# Minibinder design against a Bacillota class I fumarate hydratase

Target (aerobic class I fumarate hydratase, possibly a single domain): MDYRLCVPVPQSDLAMLRAGDVVRLSGTIYTARDAAHARFAALLQNGEPLPVPKGACIYYAGPCPAAPGEVIGPCGPTTSKRMDAYTPALIDYGIRQLIGKGARAAAVNEAMRGRAVHFSATGGAGMLYASRITQCELVAFEDLGAEAVYRLTVEEFPVVVSFDLAGRDIYQRG

Starting binder: QSEEELIMRLIQAQKGLFREARNNPDDKEIIRINYRIFQVAYEELKRRARRNGRNADWERLAESLERRFERFFRRVSR

Here is the predicted structure of the unmutated complex.
């Protein structure tokens, strides 16, 4: 199936998705990769609020600097597995959509089942993704530079459902 | 001008998607994902070409890239 959905995606719409579906996301996503996730973990441990809202979509990326006149530079995903240690706590917090690439550990898949969808993007499409980002705003962790948390406004940002709410997984090879 | 730039970016994106798939011929997941994203880029290029009454050369180029990607995808997918 091929869907156009608002992001953050309501749970009723997430429930329609099946692994392998193409989704074009429009709305708000937040970038965070390794260093930002370590900061999230510290905030959660201290009972402090995260700089991303409950229900948010996290995109595992660190945007490259924009060329003059551009909103953002090439913006392809990093490997999702690098965030496996952090992800169950973020799902408990309320994160419901994750964009990255590659398979997740079994513990992450179990945390996602019934609660969150994983979307896969591709590094080969960095120019395409940059062309679909209409706004990029620094939100948190400015000292992390490219790994800071940025809020992105996207229009028809193309991804593939790689893990759906029923636990179907396109990476399922044991 | 602006529309022509967008079309050229879509063509470049299609080439990048295919190149990544070709560079990882044994990784079926990368190939499958790149193929699905390629299809999105391809349909957008066709839609823009039709909407603006532009020369069919851009649509023909995109179709050629699509056929090449489809042949590659079938060969490696089994």
């Amino acid at each position: 199936m091929d869907y156009r959905l608002c992001v953050p995606v309501p749970q009723s719409d997430l429930a329609m998705l099946r692994a392998g579906d193409v989704v074009r996301l429009s709305g708000t996503i937040y970038t965070a990769r390794d260093a930002a996730h370590a900061r999230f973990a510290a905030l959660l441990q201290n009972g402090e609020p995260l700089p991303v809202p409950k229900g948010a979509c996290i995109y595992y990326a660190g945007p490259c600097p924009a060329a003059p006149g551009e909103v953002i530079g090439p913006c392809g995903p990093t490997t999702s597995k690098r965030m496996d240690a952090y992800t169950p706590a973020l799902i408990d917090y309320g994160i419901r959509q994750l964009i990255g690439k590659g398979a997740r550990a079994a513990a992450v898949n179990e945390a996602m089942r019934g609660r969150a969808v994983h979307f896969s993007a591709t590094g080969g499409a960095g120019m395409l993704y940059a062309s679909r980002i209409t706004q990029c705003e620094l939100v948190a962790f400015e000292d992390l530079g490219a790994e800071a948390v940025y809020r992105l406004t996207v229009e028809e940002f193309p991804v593939v459902v790689s893990f759906d709410l029923a636990g179907r997984d396109i990476y399922q090879r044991g | 001008q602006s529309e022509e730039e967008l079309i050229m970016r879509l063509i470049q994106a299609q080439k990048g998607l295919f190149r990544e798939a070709r560079n990882n011929p044994d990784d079926k997941e990368i190939i499958r994902i790149n193929y699905r994203i390629f299809q999105v880029a391809y349909e957008e290029l066709k839609r823009r070409a039709r909407r603006n009454g532009r020369n069919a050369d851009w649509e023909r180029l995109a179709e050629s890239l699509e056929r090449r990607f489809e042949r590659f995808f079938r060969r490696v997918s089994r």

Every structure and effect on binding here is a model's prediction, not a measurement.

## Helices 1 and 2

Problem: Would R9Y/L17Y make the binder better?

Solution: Probably not; it looks worse. In the parent, Arg9 forms a salt bridge with target Glu70, and Leu17 rests against target Gly124 and Ala125. The mutant has no reliable pose. Lost charge or added bulk could be responsible.

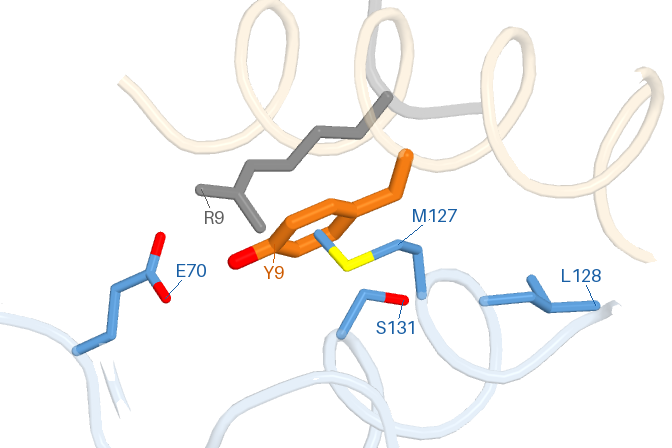
R9Y near target Glu70, Met127 and Leu128, with the old side chain gray, the new one orange and target residues blue. Each close-up shows one of several predicted models, with close polar atoms joined by dashes; a bond that most other predictions lack is treated as absent in the text.

Problem: If we make E29G, do we lose predicted affinity?

Solution: No, we gain it. Binder Glu29 lies against target Tyr171, which glycine only grazes. Binder Arg32 now reaches target Ile170, and binder Ile33 reaches target Val160, though some contacts elsewhere go. Removing the side chain may let helix 2 settle against these nonpolar residues. This mutant becomes the parent.

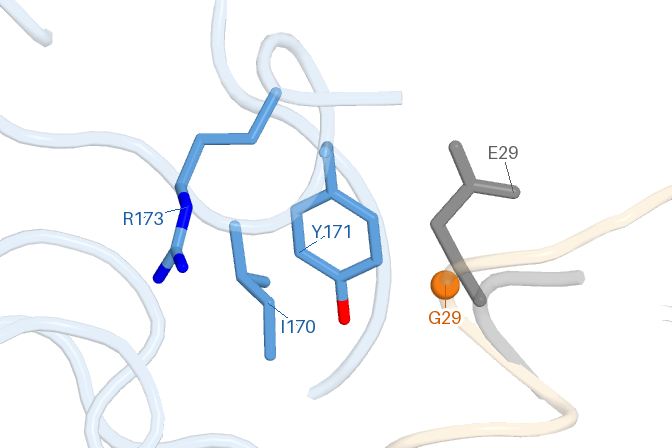
E29G beside target Ile170, Tyr171 and Arg173.

Problem: Does Q14Y help or hurt predicted binding?

Solution: It hurts. Neither glutamine nor tyrosine at this helix 1 position touches the target steadily. Binder Leu17 loses contact with target Gly124, but the cause is unclear.

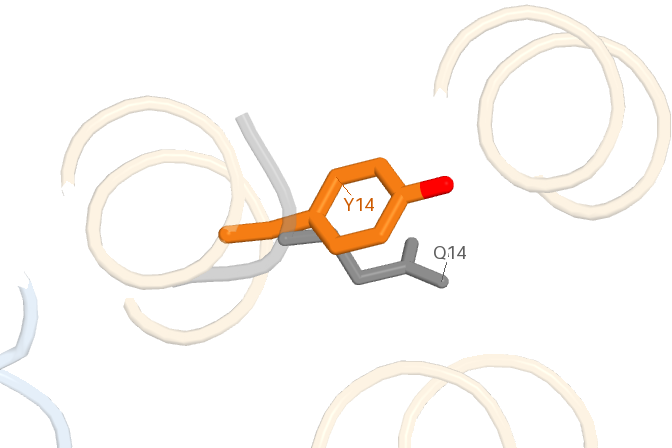
Q14Y, with no target residue near enough to draw.

Problem: Assume Y42K were introduced. Is binding predicted to drop?

Solution: No, it stays about level. Neither side chain at this helix 2 position engages the target, which probably explains the tolerance. The parent is retained.

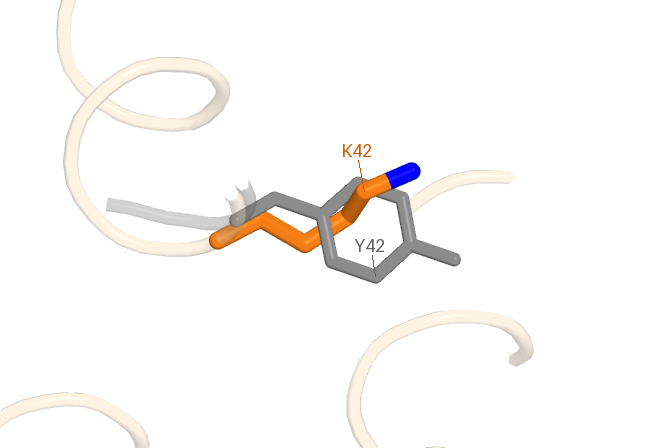
Y42K, with no target residue within drawing range.

## Around target Thr122, Arg24 and Arg173

Problem: Would L17E improve the binder?

Solution: Probably not; it looks far worse. Binder Leu17 covers Thr122, Gly124 and Ala125 in a target loop. Glutamate offers only a hydrogen bond to Thr122, while binder Glu20 loses its own bonds to that loop. Shedding water around a charge is costly, and this uncharged patch probably cannot repay it.

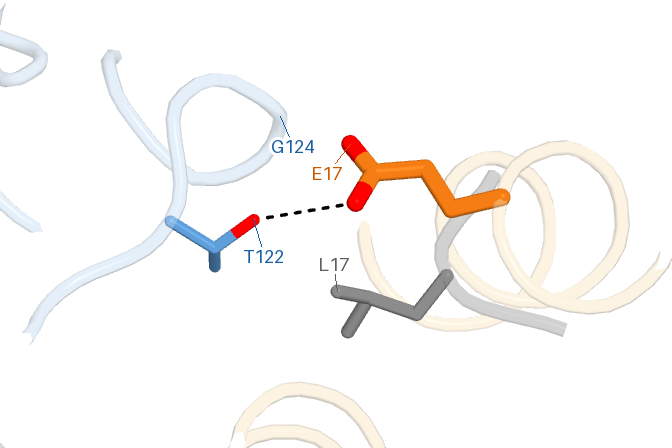
L17E near target Thr122 and Gly124, with the old binder laid onto the new pose.

Problem: If we make V40N, does modelled affinity fall?

Solution: Yes, steeply. Val40, on binder helix 2, nestles against target Arg24 and Pro158. With asparagine, no dependable pose emerges. A polar amide seems a poor substitute for valine's nonpolar surface.

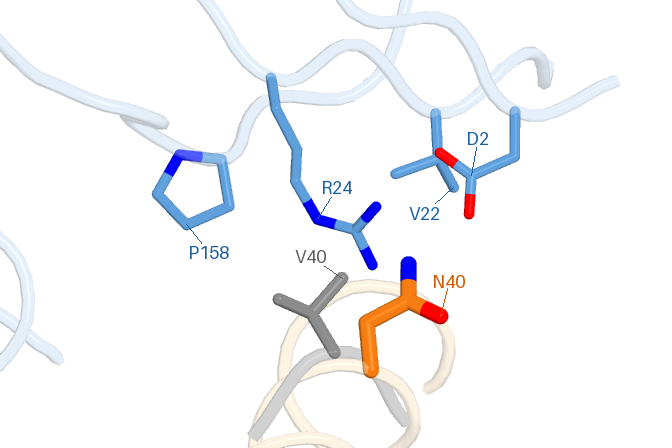
V40N among target Asp2, Val22, Arg24 and Pro158.

Problem: Is R32E expected to help or hurt?

Solution: It should help. Binder Arg32 touches target Ile170 but sits near another positive charge, target Arg173. Glutamate keeps the Ile170 contact and turns that likely repulsion into a salt bridge. The swap joins E29G in the parent.

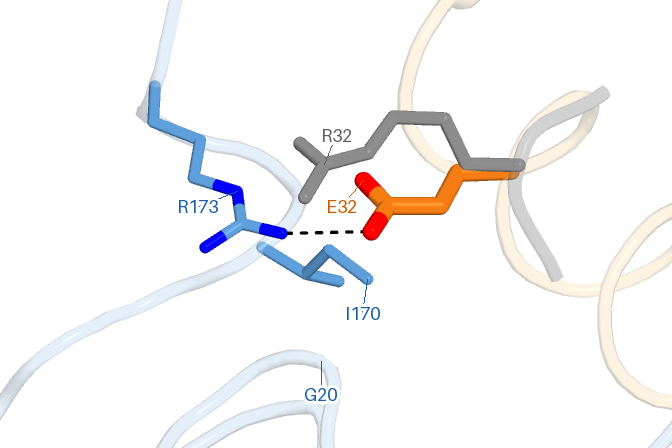
R32E beside target Gly20, Ile170 and Arg173.

Problem: Assume L17E were introduced into this new parent. Is binding predicted to drop?

Solution: Yes, sharply. Glutamate now touches target Gly124 and hydrogen-bonds to its backbone, but leucine's contacts with target Thr122 and Ala125 disappear. Binder Glu20 again loses both bonds to the loop. A hydrogen bond apparently cannot replace nonpolar coverage here.

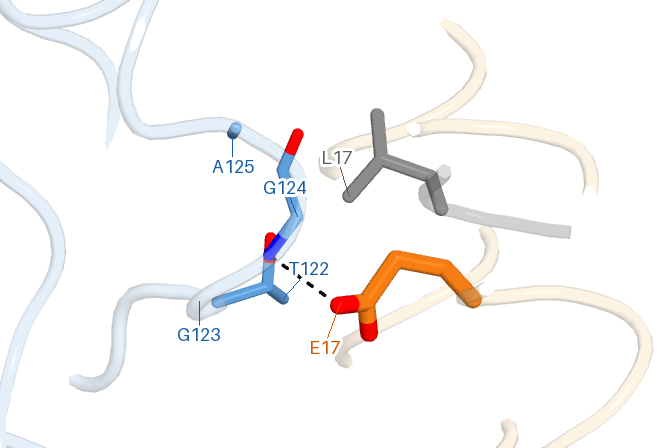
L17E against target Thr122, Gly123, Gly124 and Ala125.

Problem: Would E32K make the binder better?

Solution: Probably not; it looks worse. Lysine still touches target Ile170 but cannot pair with target Arg173. Arginine, lysine and glutamate all reach Ile170, so glutamate's advantage probably lies in its charge.

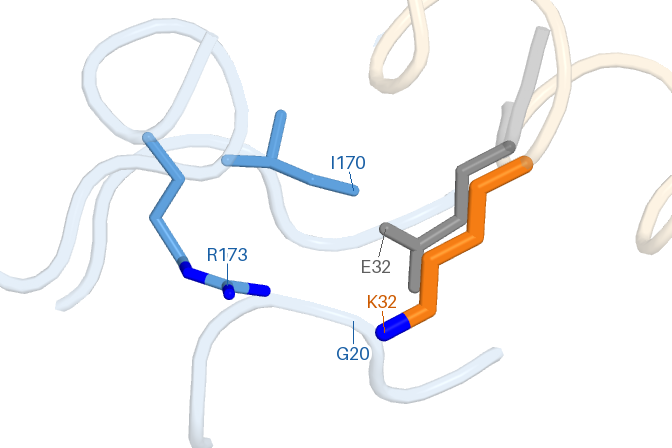
E32K near target Gly20, Ile170 and Arg173.

## Helix 1, helix 2 and the binder's tail

Problem: If we make A13R/V40I, do we lose predicted affinity?

Solution: Yes, it falls. Binder Ala13 grazes target Gly124 and Leu128, whereas arginine grazes target Thr122. Isoleucine keeps valine's contacts with target Arg24 and Pro158. The pose shifts, pulling binder Leu17 off target Thr122 and Gly124. Both swaps add bulk, and either could be responsible.

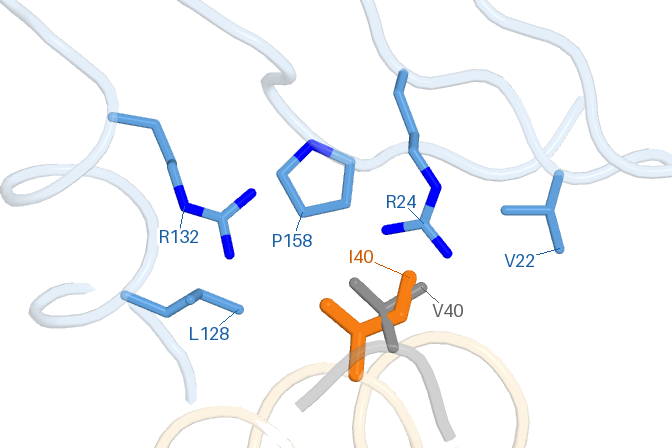
V40I with target Val22, Arg24, Leu128, Arg132 and Pro158.

Problem: Does R9A help or hurt in the model?

Solution: It hurts. Binder Arg9 pairs with target Glu70 and leans on target Met127; alanine does neither and only brushes target Gly124. The binder moves, and its Leu17 leaves the target loop. The long side chain may help position helix 1.

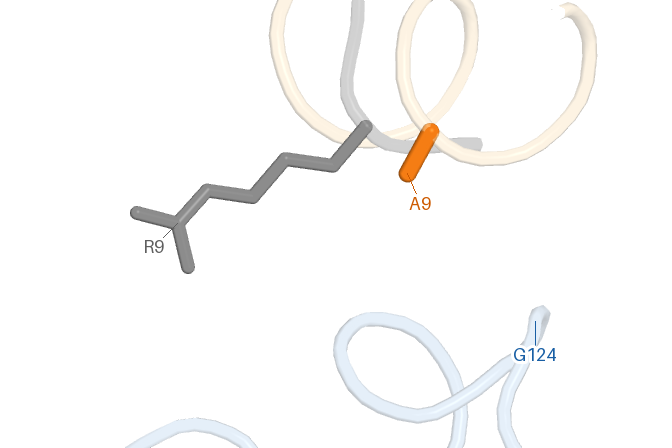
R9A near target Gly124, with the old binder laid onto the new pose.

Problem: Assume R78G were introduced. Is binding predicted to weaken?

Solution: No, it stays roughly level. Neither residue at the binder's C-terminus makes a lasting target contact, so little seems at stake. The parent keeps its arginine.

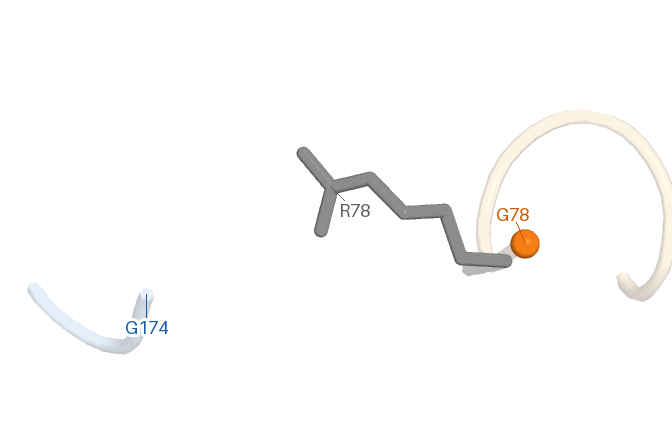
R78G near target Gly174.

## The target's strands and adjoining loops

Problem: Would E20L/I33W make a better binder?

Solution: Probably not; it looks much worse. Binder Glu20 hydrogen-bonds to target Thr122 and the Gly124 backbone, while binder Ile33 fits among target Ser120, Val160, Ile170 and Tyr171. No trustworthy pose remains. Leucine's side chain cannot form those bonds and tryptophan may be too large, but their effects cannot be separated.

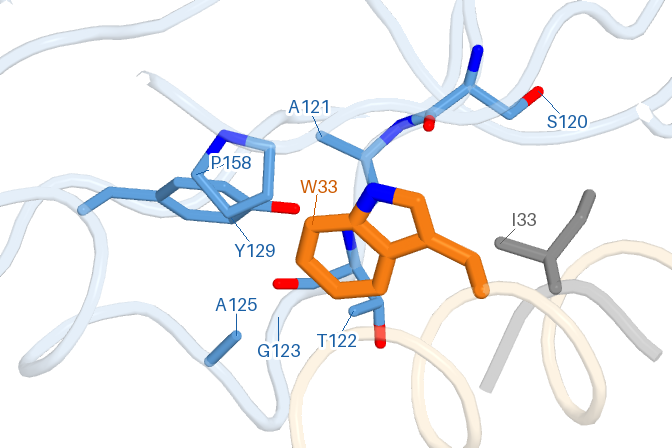
I33W near target Ser120, Thr122, Tyr129 and Pro158, with the mutant laid onto the parent's pose.

Problem: If we make V40D, is affinity expected to suffer?

Solution: Yes, severely. Aspartate forms a salt bridge with target Arg24, but gives up valine's packing against Arg24 and Pro158 and approaches the target's negatively charged Asp2. Together with V40N, this suggests the site needs nonpolar contact more than a charge partner.

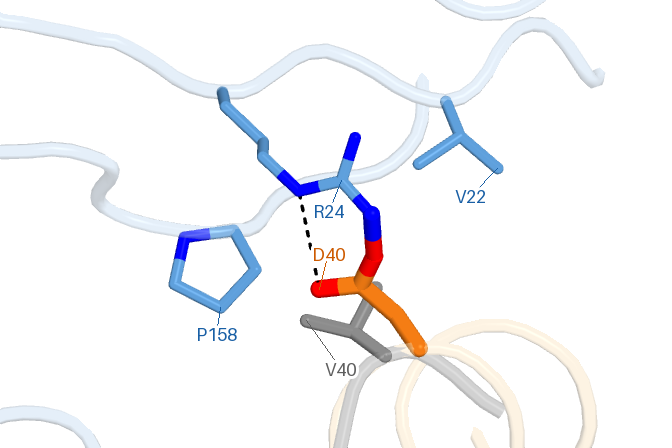
V40D beside target Val22, Arg24 and Pro158.

Problem: Does V40I alone help or hurt predicted binding?

Solution: It hurts. Isoleucine touches target Arg24 and Pro158 just as valine does, yet binder Glu20 and Arg36 lose hydrogen bonds to the target backbone. The extra carbon may nudge the binder out of place, so size seems to matter too.

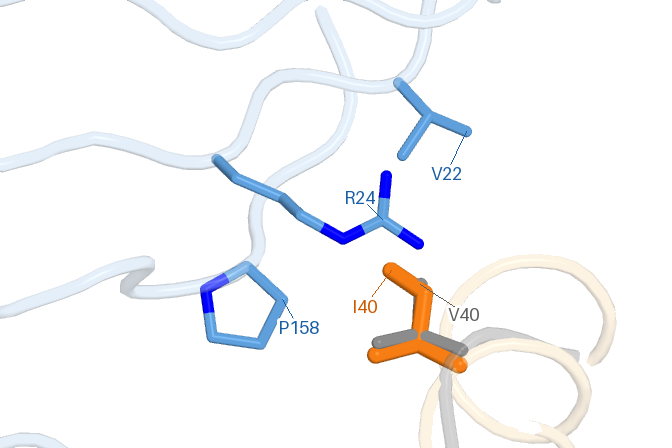
V40I against target Val22, Arg24 and Pro158.

## Around target Gly124 and Leu128

Problem: Assume A13G/A41Q were introduced. Is binding predicted to drop?

Solution: No, it is predicted to rise. Binder Ala41 has no steady target contact, but glutamine hydrogen-bonds to the target's Gly124 backbone and lies against its Leu128. Binder Gly13, like alanine, only skims Gly124. Binder Leu10 gains contacts with target Met127 and Leu128, while binder Arg9 loses its salt bridge. Glycine may make room for glutamine, though neither swap is tested alone. Both enter the parent.

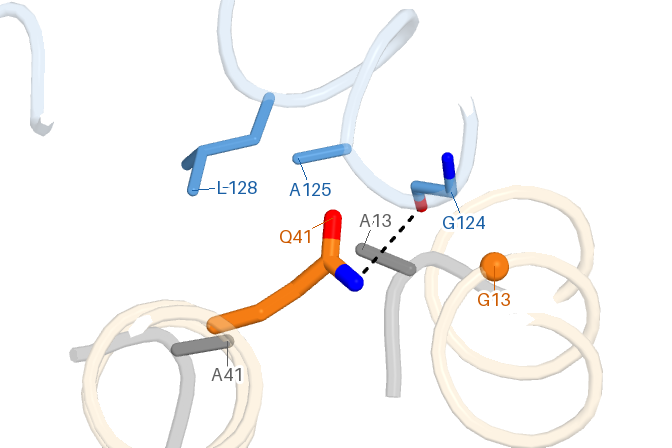
A41Q and A13G around target Gly124, Ala125 and Leu128.

Problem: Would Q14Y improve this parent?

Solution: Probably not; it looks far worse. Binder Gln14 now brushes target Gly124, whereas tyrosine makes no steady contact. Binder Gln41 also loses its bond to Gly124. The ring may disturb nearby side chains, though the contacts do not show how.

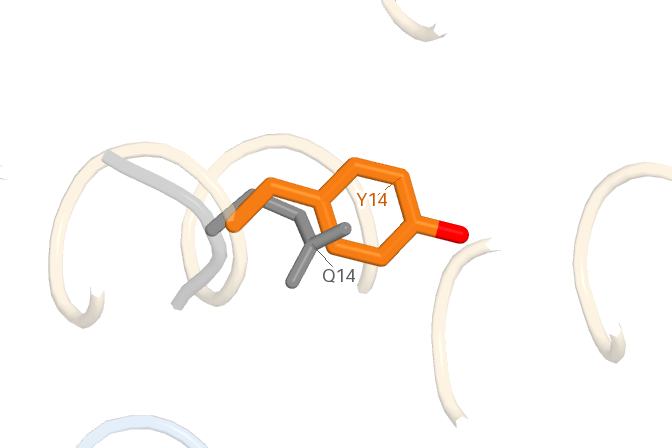
Q14Y, with no target residue close enough to show.

## What the target wants

The best design carries A13G/E29G/R32E/A41Q. It has a confidently modelled interface and is predicted to bind far better than the starting binder.

Its sequence: QSEEELIMRLIQGQKGLFREARNNPDDKGIIEINYRIFQVQYEELKRRARRNGRNADWERLAESLERRFERFFRRVSR

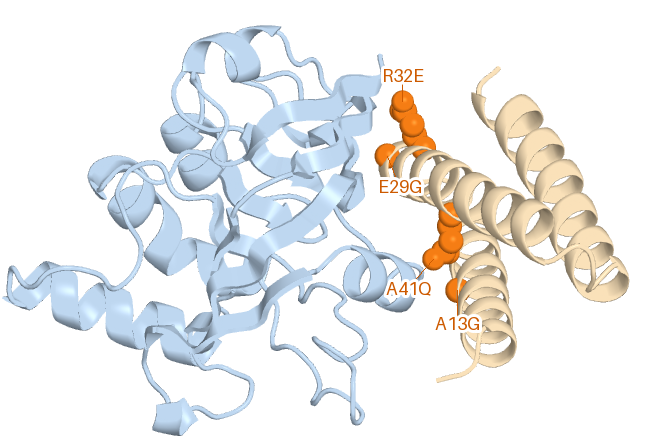
The whole complex, with the target pale blue, the binder pale orange and side chains that differ from the start as orange spheres.

The predictions favor a nonpolar core of modestly sized side chains. Binder Leu17 covers target Thr122 and Gly124, binder Ile33 and Ile37 meet the target's surface around Val160, and binder Val40 fits against target Arg24 and Pro158. On helix 1, Leu6, Arg9 and Leu10 lie against target Met127.

Around that core, they favor complementary polar groups. Binder Glu32 pairs with target Arg173, and binder Glu20, Glu43 and Glu44 pair with target Lys101, Arg24 and Arg132, respectively. Glycine suits binder position 29, and binder Gly13 with Gln41 works as a pair beside target Gly124.

On the binder, the predictions argue against glutamate at 17, a positive charge at 32, tyrosine at 14, alanine at 9, and a polar or larger replacement for Val40. The combined swaps R9Y/L17Y, A13R/V40I and E20L/I33W are also disfavored, while positions 42 and 78 tolerate the swaps tried.